# Mutating a nanobody against 5-formyltetrahydrofolate cyclo-ligase

The target was 5-formyltetrahydrofolate cyclo-ligase from Bacteroidota.

Target sequence: MLKSEARKLYRQKRAAITPREQRIWDDLLLIQFQQLSLPPVRSVFSYAAIENRKEISPDAIIGYLEFSNPGLKIAYPVYDHSIAAMKAVWVNDATFFVVNPQGISEPENGIPAAPGELDIILVPLLCFDKAGYRVGYGKGVYDKFLKNVRPDALKIGLSYFEAVANIEDTNEFDVSLNYCITPHRIYEF

Starting nanobody, numbered sequentially along the chain: DVQLVESGGGSVQAGGSLRLSCAASGKTISNYVMGWFRQAPGKEREGVAAGDGVSGYTYYADSVKGRFTVSLDNAENTVYLQMNSLKPEDTALYYCAAGLSRLSRDYRGGSRWYWGQGTQVTVSS

This is the structural model for those sequences.
Amino acid sequence: MLKSEARKLYRQKRAAITPREQRIWDDLLLIQFQQLSLPPVRSVFSYAAIENRKEISPDAIIGYLEFSNPGLKIAYPVYDHSIAAMKAVWVNDATFFVVNPQGISEPENGIPAAPGELDIILVPLLCFDKAGYRVGYGKGVYDKFLKNVRPDALKIGLSYFEAVANIEDTNEFDVSLNYCITPHRIYEF
Amino acid sequence: DVQLVESGGGSVQAGGSLRLSCAASGKTISNYVMGWFRQAPGKEREGVAAGDGVSGYTYYADSVKGRFTVSLDNAENTVYLQMNSLKPEDTALYYCAAGLSRLSRDYRGGSRWYWGQGTQVTVSS
């Protein structure tokens, strides 16, 4: 399956998800994530899910990680137009989120987080394959960012749908996941 | 501004039960994750059990699954920890903690846990 074909198909499949299905699958995703054996985690890079696109909200999973790892530091993406790249910023109880011109919620103020400080990266996707490659929204922003994280940082995807067999047009700049969690199973790559 | 008062700690023989209570004031627990954490001497604080007031999700450490139950009582603004089949390894100072649920529309990032003073649980063999 080509990336372009996968984007078209999985946008359509995502749009067809009912609110009831999404609620059930969100519960099952949390249950599956709790089965994952993780080392002690000091930090996580999350994302702000776009509700009307039926994106998977990572918020319940972050709540679990906070419970499991007291003192967990949490970072969120901010797009920096001056360098045409995504960066990570630490957030806290004083941080306000504002919607950017692209409709994405970003922290208004935050202390820069070096990619090397991140232990877990939650990576948004439309679909993924059995080799751990993903199809996103087509900008390559996450692949560029992931080149700078620690080699041992865990890149974890969340998906309502099971893996496709193969994404045919992957290249050397695509970064694979370590895990992907679906409502029904944990994929390890 | 959330104040937490634990009660119900004490000494018990192995195999016994205790019920911890944590009364919250200042905010209603319906927007909070209400959790129990413990710290044994010389060890790091660890999560024991928690309940999310927004979603109803519960979380448990593997070491307590099947023995401990967390419950939230919104009417009493109180969280409970029922501890059954207690073992000497459960001996610790138990803390009630509250954090604004990340499922709340008011959530802002970071770890923002309010902590009680703790209640001692001692399990003798």

All structures and binding outcomes here were computed, and none was measured.

## Design 1: Tyr57Phe

Tyr57Phe was predicted to be strongly deleterious. Tyr57, in the binder's CDR2, had hydrogen-bonded to target Asp27 and rested against Asp27, Leu30 and Ala60. Phenylalanine kept the ring but lacked the hydroxyl, and the nanobody could no longer be placed reliably. The hydrogen bond probably mattered as an anchor in this starting interface.

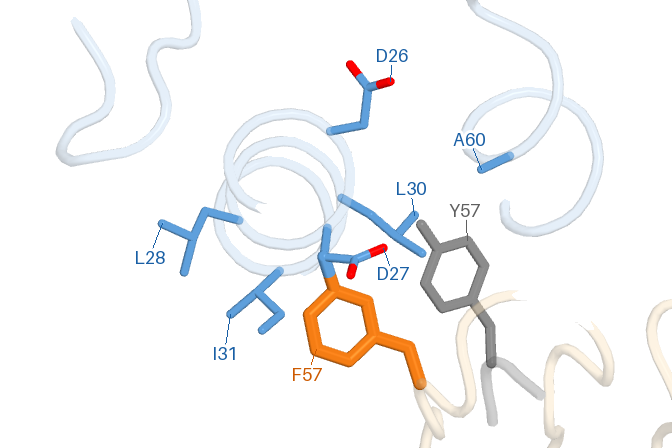
Tyr57Phe near target Asp27, Leu30 and Ala60, with the old side chain gray, the new one orange and target residues blue. Throughout, dashed lines are the polar contacts of just the one model drawn; some don't hold up in repeat predictions, and the text doesn't count them.

## Design 2: Tyr59Ser + Tyr107Arg

Tyr59Ser + Tyr107Arg ranked far below the starting baseline and gave no dependable binding mode. CDR2 Tyr59 had covered target Leu30, Gly63, Tyr64 and Phe67, whereas CDR3 Tyr107 had only grazed Glu66. A small polar serine seemed a poor replacement on that hydrophobic helical patch, though the arginine could also have contributed.

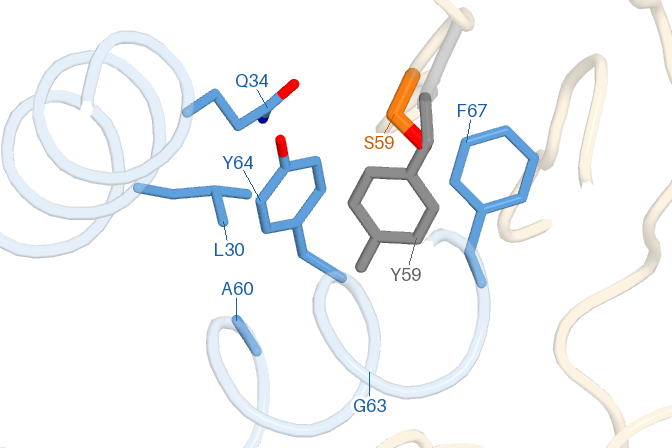
Tyr59Ser overlaid on the baseline pose, near target Leu30, Gly63, Tyr64 and Phe67.

## Design 3: Tyr57Arg + Arg112Gln

Predicted affinity was much lower with Tyr57Arg + Arg112Gln, so the baseline stood. The pair removed the aromatic ring beside target Asp27 and Leu30, along with the CDR3 arginine lying against target Asp93. Arg57 might in principle have paired with Asp27, but no convincing complex emerged, and neither mutation could be blamed individually.

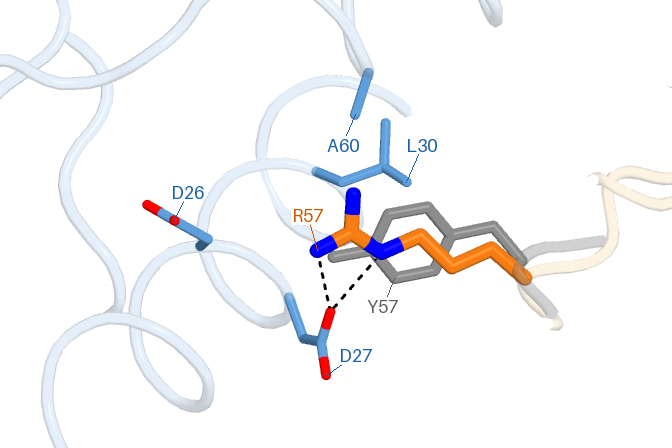
Tyr57Arg beside target Asp26, Asp27, Leu30 and Ala60.

## Design 4: Arg102Gln

Arg102Gln was predicted to be beneficial and became the baseline. In CDR3, glutamine preserved the packing against target Asp59 and Ile62 but gave up a salt bridge to Glu66. Elsewhere, binder Leu103 gained contact with target Ala60, and binder Arg112 formed a salt bridge with Asp93. Those adjustments along the loop may have outweighed the lost charge pair.

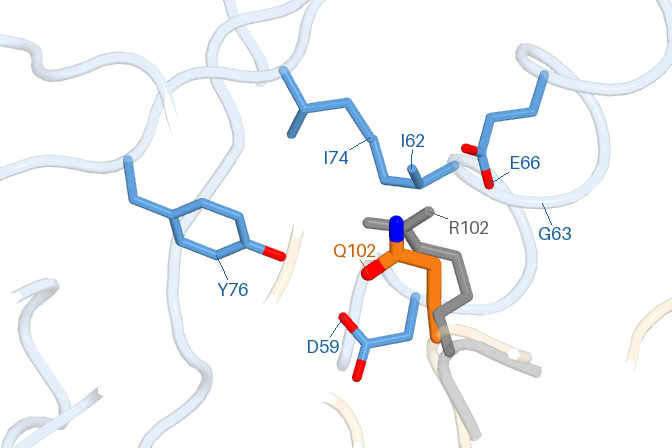
Arg102Gln among target Asp59, Ile62 and Glu66.

## Design 5: Tyr59Thr + Arg108Val + Gly109Tyr + Trp113Leu

This combination made a far poorer predicted binder, with no trustworthy placement, and was dropped. Binder Tyr59 had covered its hydrophobic patch and hydrogen-bonded to the backbone of target Ala60. The three CDR3 residues had made only glancing contacts, Arg108 and Gly109 around target Asp93 and Trp113 at Glu66. Losing the Tyr59 ring was again a plausible cause, although it was not isolated.

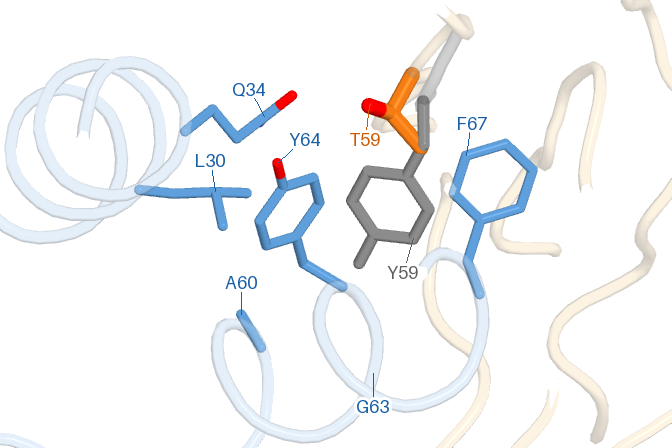
Tyr59Thr superimposed on the baseline pose, near target Leu30, Ala60, Tyr64 and Phe67.

## Design 6: Tyr57Phe + Asp106Gly

Tyr57Phe + Asp106Gly was predicted to be highly damaging and was not kept. CDR3 Asp106 had no lasting target contact, while binder Tyr57 still held its hydrogen bond to Asp27. The variant's position on the target was uncertain, consistent with a continuing need for that hydroxyl, though glycine might also have loosened the loop.

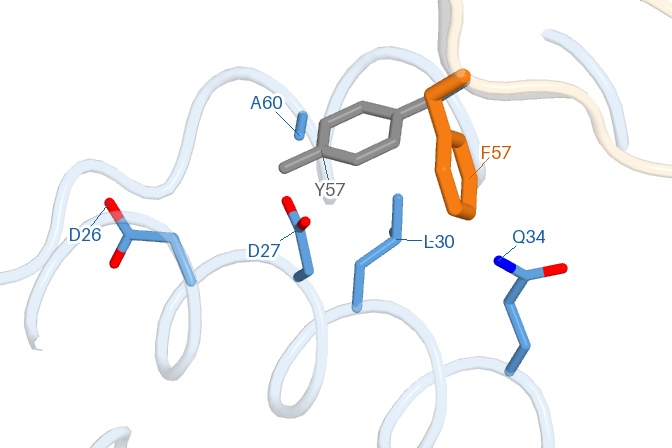
Tyr57Phe placed on the baseline pose, beside target Asp27, Leu30 and Ala60.

## Design 7: Tyr57Phe + Ser111Phe

With Tyr57Phe + Ser111Phe, the nanobody ranked much lower, leaving the baseline unchanged. CDR3 Ser111 had only brushed target Glu66, and without a reliable complex the contacts of its replacement could not be judged. The missing bond from binder position 57 to target Asp27 was the simplest suspect.

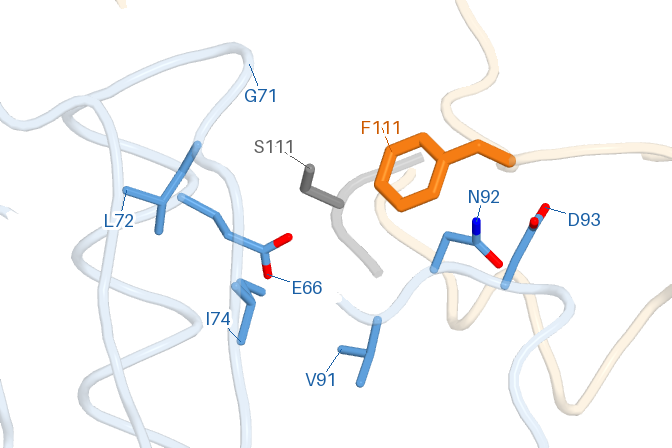
Ser111Phe overlaid on the baseline pose, near target Glu66, Ile74, Val91 and Asp93.

## Design 8: Gly99Lys + Arg105Ser

Gly99Lys + Arg105Ser raised predicted affinity, and both mutations joined the baseline. Neither CDR3 position had engaged the target consistently. Lys99 now reached target Glu66 and formed a salt bridge, while binder Ser105 stayed uninvolved and Leu103 lost its packing against target Ala60. Giving Glu66 a positive partner again probably helped, but the lysine was not tested alone.

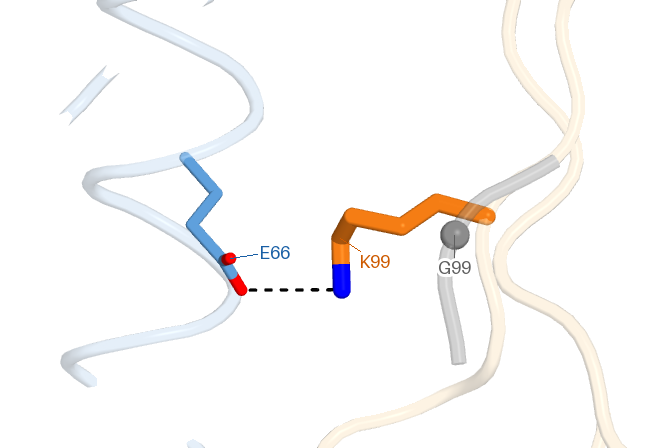
Gly99Lys next to target Glu66.

## Design 9: Arg108Pro + Gly110Leu + Ser111Ala

Predicted affinity fell sharply for Arg108Pro + Gly110Leu + Ser111Ala, which was discarded. Binder Arg108 and Gly110 had lightly touched the region around target Asn92 and Asp93, and Ser111 had skimmed Glu66. Such faint contacts did not explain why the variant lacked a credible binding mode. Adding proline and removing glycine may have restricted the shapes available to CDR3.

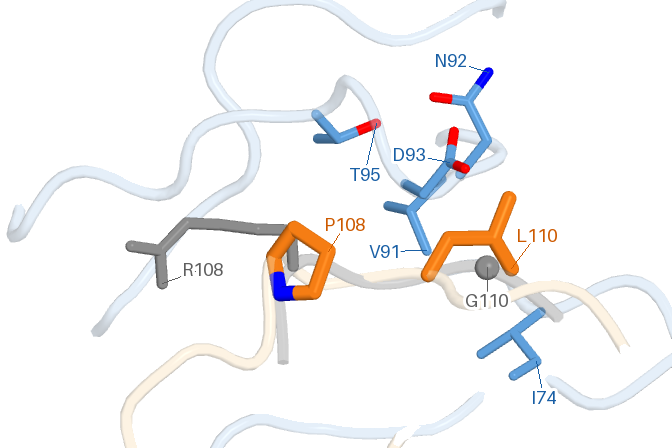
Gly110Leu + Arg108Pro mapped onto the baseline pose, near target Val91, Asn92, Asp93 and Thr95.

## Design 10: Ile29Phe + Gln102Arg + Ser111Phe

Ile29Phe + Gln102Arg + Ser111Phe was predicted to be advantageous and became the baseline. Where serine had hardly made contact, binder Phe111 nestled against target Ile74, Val91, Asn92 and Asp93, with a backbone hydrogen bond to Asp93. The aliphatic Ile74 and Val91 offered a natural surface for a ring.

Restored Arg102 regained its salt bridge to target Glu66, and binder Leu103 met Ala60 again. Phe29, in CDR1, made no steady contact. Since glutamine had outranked arginine in design 4, the reversion was not necessarily helpful in itself.

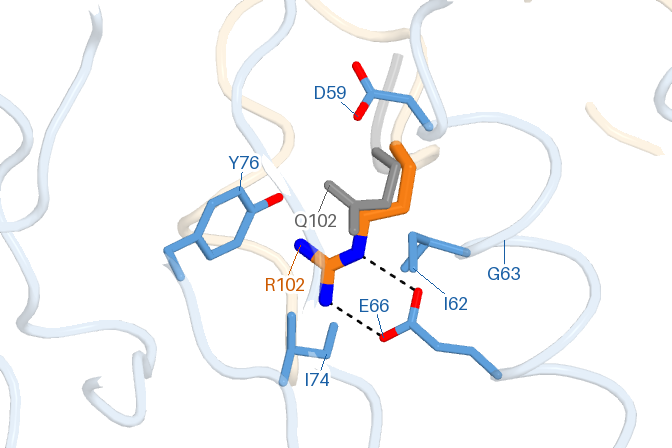
Gln102Arg among target Asp59, Ile62 and Glu66.

## Design 11: Tyr57Phe + Leu100Glu + Leu103Tyr + Asp106Gly

These four mutations gave a better predicted binder, and all were carried forward. Binder Phe57 lost the hydrogen bond but still lay against target Asp27 and Leu30, exchanging Ala60 for Ile31. In CDR3, Tyr103 kept leucine's contact with target Ala60 but not Asp59, Gly106 just reached Asp59, and position 100 remained unengaged.

Binder Tyr59 also traded target Gly63 for Gln34, Arg102 traded Ile62 for Gly63, and Arg112 gained a backbone hydrogen bond to Asp93. Two of these mutations had fared very badly together in design 6, so context mattered. Perhaps the more extensive CDR3 interface now made the Tyr57 hydroxyl dispensable.

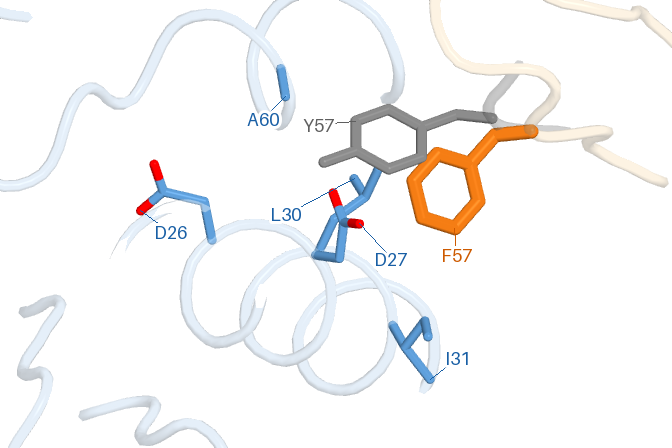
Tyr57Phe with target Asp27, Leu30, Ile31 and Ala60.

## Design 12: Phe57Trp

Phe57Trp ranked far lower and was not retained. Tryptophan touched the same target residues, Asp27, Leu30 and Ile31, and even added a hydrogen bond to Asp27. The contacts therefore did not explain the loss, although the larger indole may have fitted awkwardly against the helix.

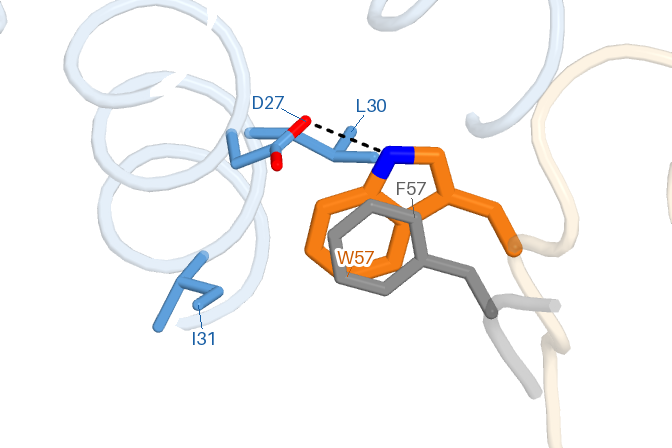
Phe57Trp beside target Asp27, Leu30 and Ile31.

## Design 13: Tyr103Trp + Phe111Thr

Tyr103Trp + Phe111Thr was predicted to be severely deleterious, and the baseline held. Binder Thr111 retained only target Ile74, losing Val91, Asn92 and Asp93 along with the backbone hydrogen bond. Trp103 added contact with target Asp59. The nanobody shifted, taking its Phe57 off Ile31 and its Tyr59 off Gln34, while Arg102 gained a salt bridge to Asp59. Lost packing at position 111 was a likely cause, though the bulkier Trp103 could have shared responsibility.

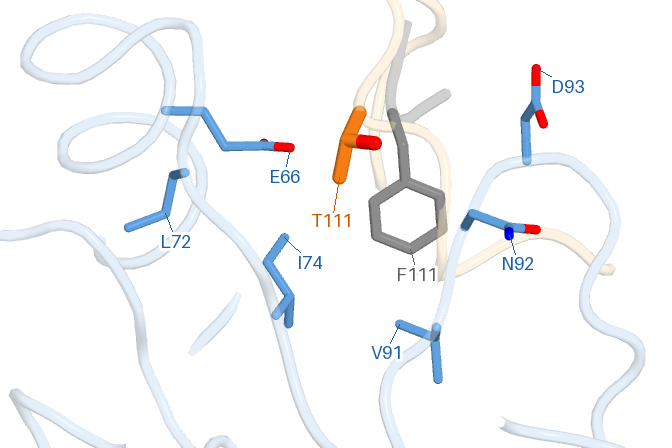
Phe111Thr near target Ile74, Val91, Asn92 and Asp93.

## Design 14: Phe57Arg + Tyr107Ser + Phe111Ser

A much poorer predicted binder resulted from Phe57Arg + Tyr107Ser + Phe111Ser, and none was kept. In the baseline, binder Tyr107 by now sat against target Ala48, Tyr76, Phe97 and Ser105, hydrogen-bonding to that serine. Ser107 lost all of this, and binder Ser111 held only Asp93. In the shifted complex, Arg57 formed a salt bridge with target Asp27 and touched Ala60, but left Leu30 and Ile31. New charge pairing apparently could not replace three aromatic rings.

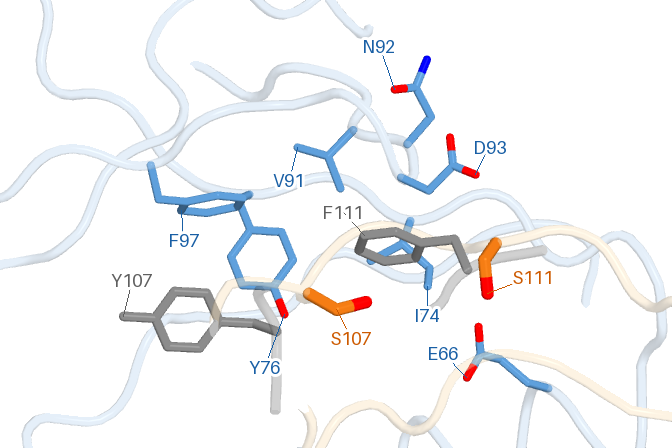
Phe111Ser + Tyr107Ser near target Ile74, Tyr76, Val91, Asp93 and Phe97.

## Design 15: Ala50Gln + Gly106Ser

Ala50Gln + Gly106Ser was predicted to be very damaging and was set aside. CDR2 Ala50 had sat against target Phe67, while binder Gly106 had scarcely touched Asp59. No reliable arrangement was found. Glutamine may have been too large and polar beside Phe67, though losing the glycine could also have disturbed CDR3.

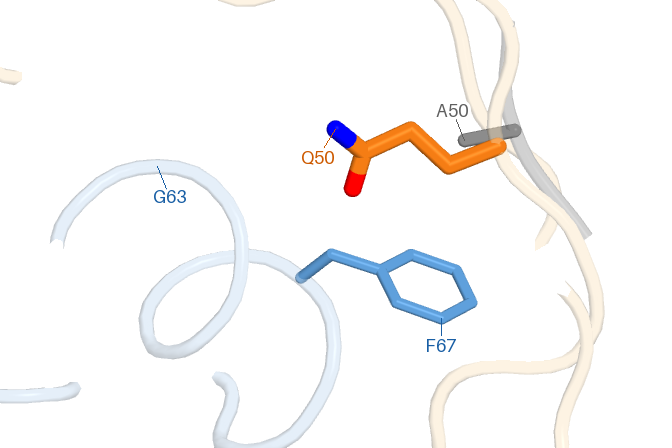
Ala50Gln superimposed on the baseline pose, beside target Gly63 and Phe67.

## Design 16: Phe57Tyr + Tyr107Ser

Phe57Tyr + Tyr107Ser ranked lower than the baseline, which stayed in place. Binder Tyr57 recovered its hydrogen bond to target Asp27 and moved from Ile31 back to Ala60. Ser107 bonded to the backbone of target Thr95 but abandoned the site around Tyr76 and Phe97. Because Tyr57 had served in earlier baselines, losing the Tyr107 ring seemed the likelier cause.

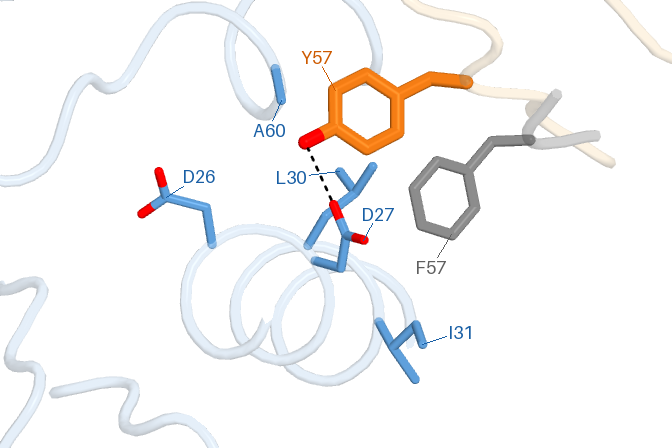
Phe57Tyr with target Asp27, Leu30, Ile31 and Ala60.

## The best design and what the predictions favored

Design 11 was the best overall and ranked far above the start. It carried Ile29Phe + Tyr57Phe + Gly99Lys + Leu100Glu + Leu103Tyr + Arg105Ser + Asp106Gly + Ser111Phe, and its interface was predicted with confidence.

Final sequence: DVQLVESGGGSVQAGGSLRLSCAASGKTFSNYVMGWFRQAPGKEREGVAAGDGVSGFTYYADSVKGRFTVSLDNAENTVYLQMNSLKPEDTALYYCAAKESRYSSGYRGGFRWYWGQGTQVTVSS

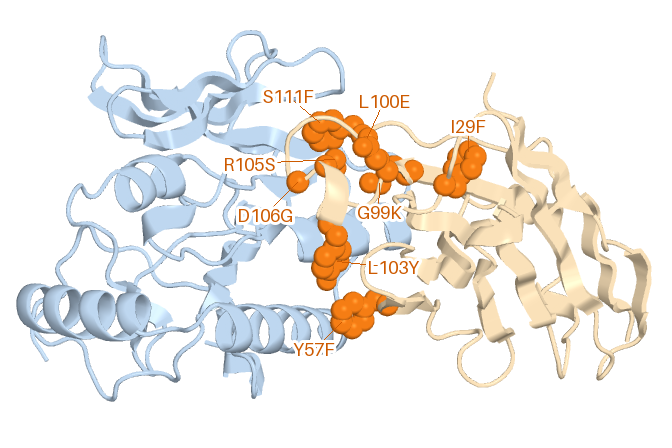
The final complex, with the target pale blue, the binder pale orange and side chains that differ from the start as orange spheres.

On the target's helices, the predictions favored aromatic and small nonpolar side chains: binder Tyr59 against Gln34, Tyr64 and Phe67, Ala50 against Phe67, and framework Phe37 against Phe67 and Pro70. Binder position 57 did best with a single aromatic ring beside target Asp27 and Leu30, with phenylalanine accepted only alongside a remodelled CDR3. Target Glu66 took positive partners, Lys99 and Arg102, although glutamine had also served at 102.

Further along CDR3, the favored arrangement put Tyr107 against target Tyr76 and Phe97, and Phe111 against Ile74 and Val91. Binder Arg108 hydrogen-bonded to target Ser105 and the Phe97 backbone, while the backbone of binder residues 110 to 112 held Asp93.

The predictions argued against tryptophan at binder position 57. From combined mutations, they also suggested avoiding arginine there, a large polar residue at 50, and small polar replacements for the rings at 59, 107 and 111, even when a new hydrogen bond or salt bridge came in exchange.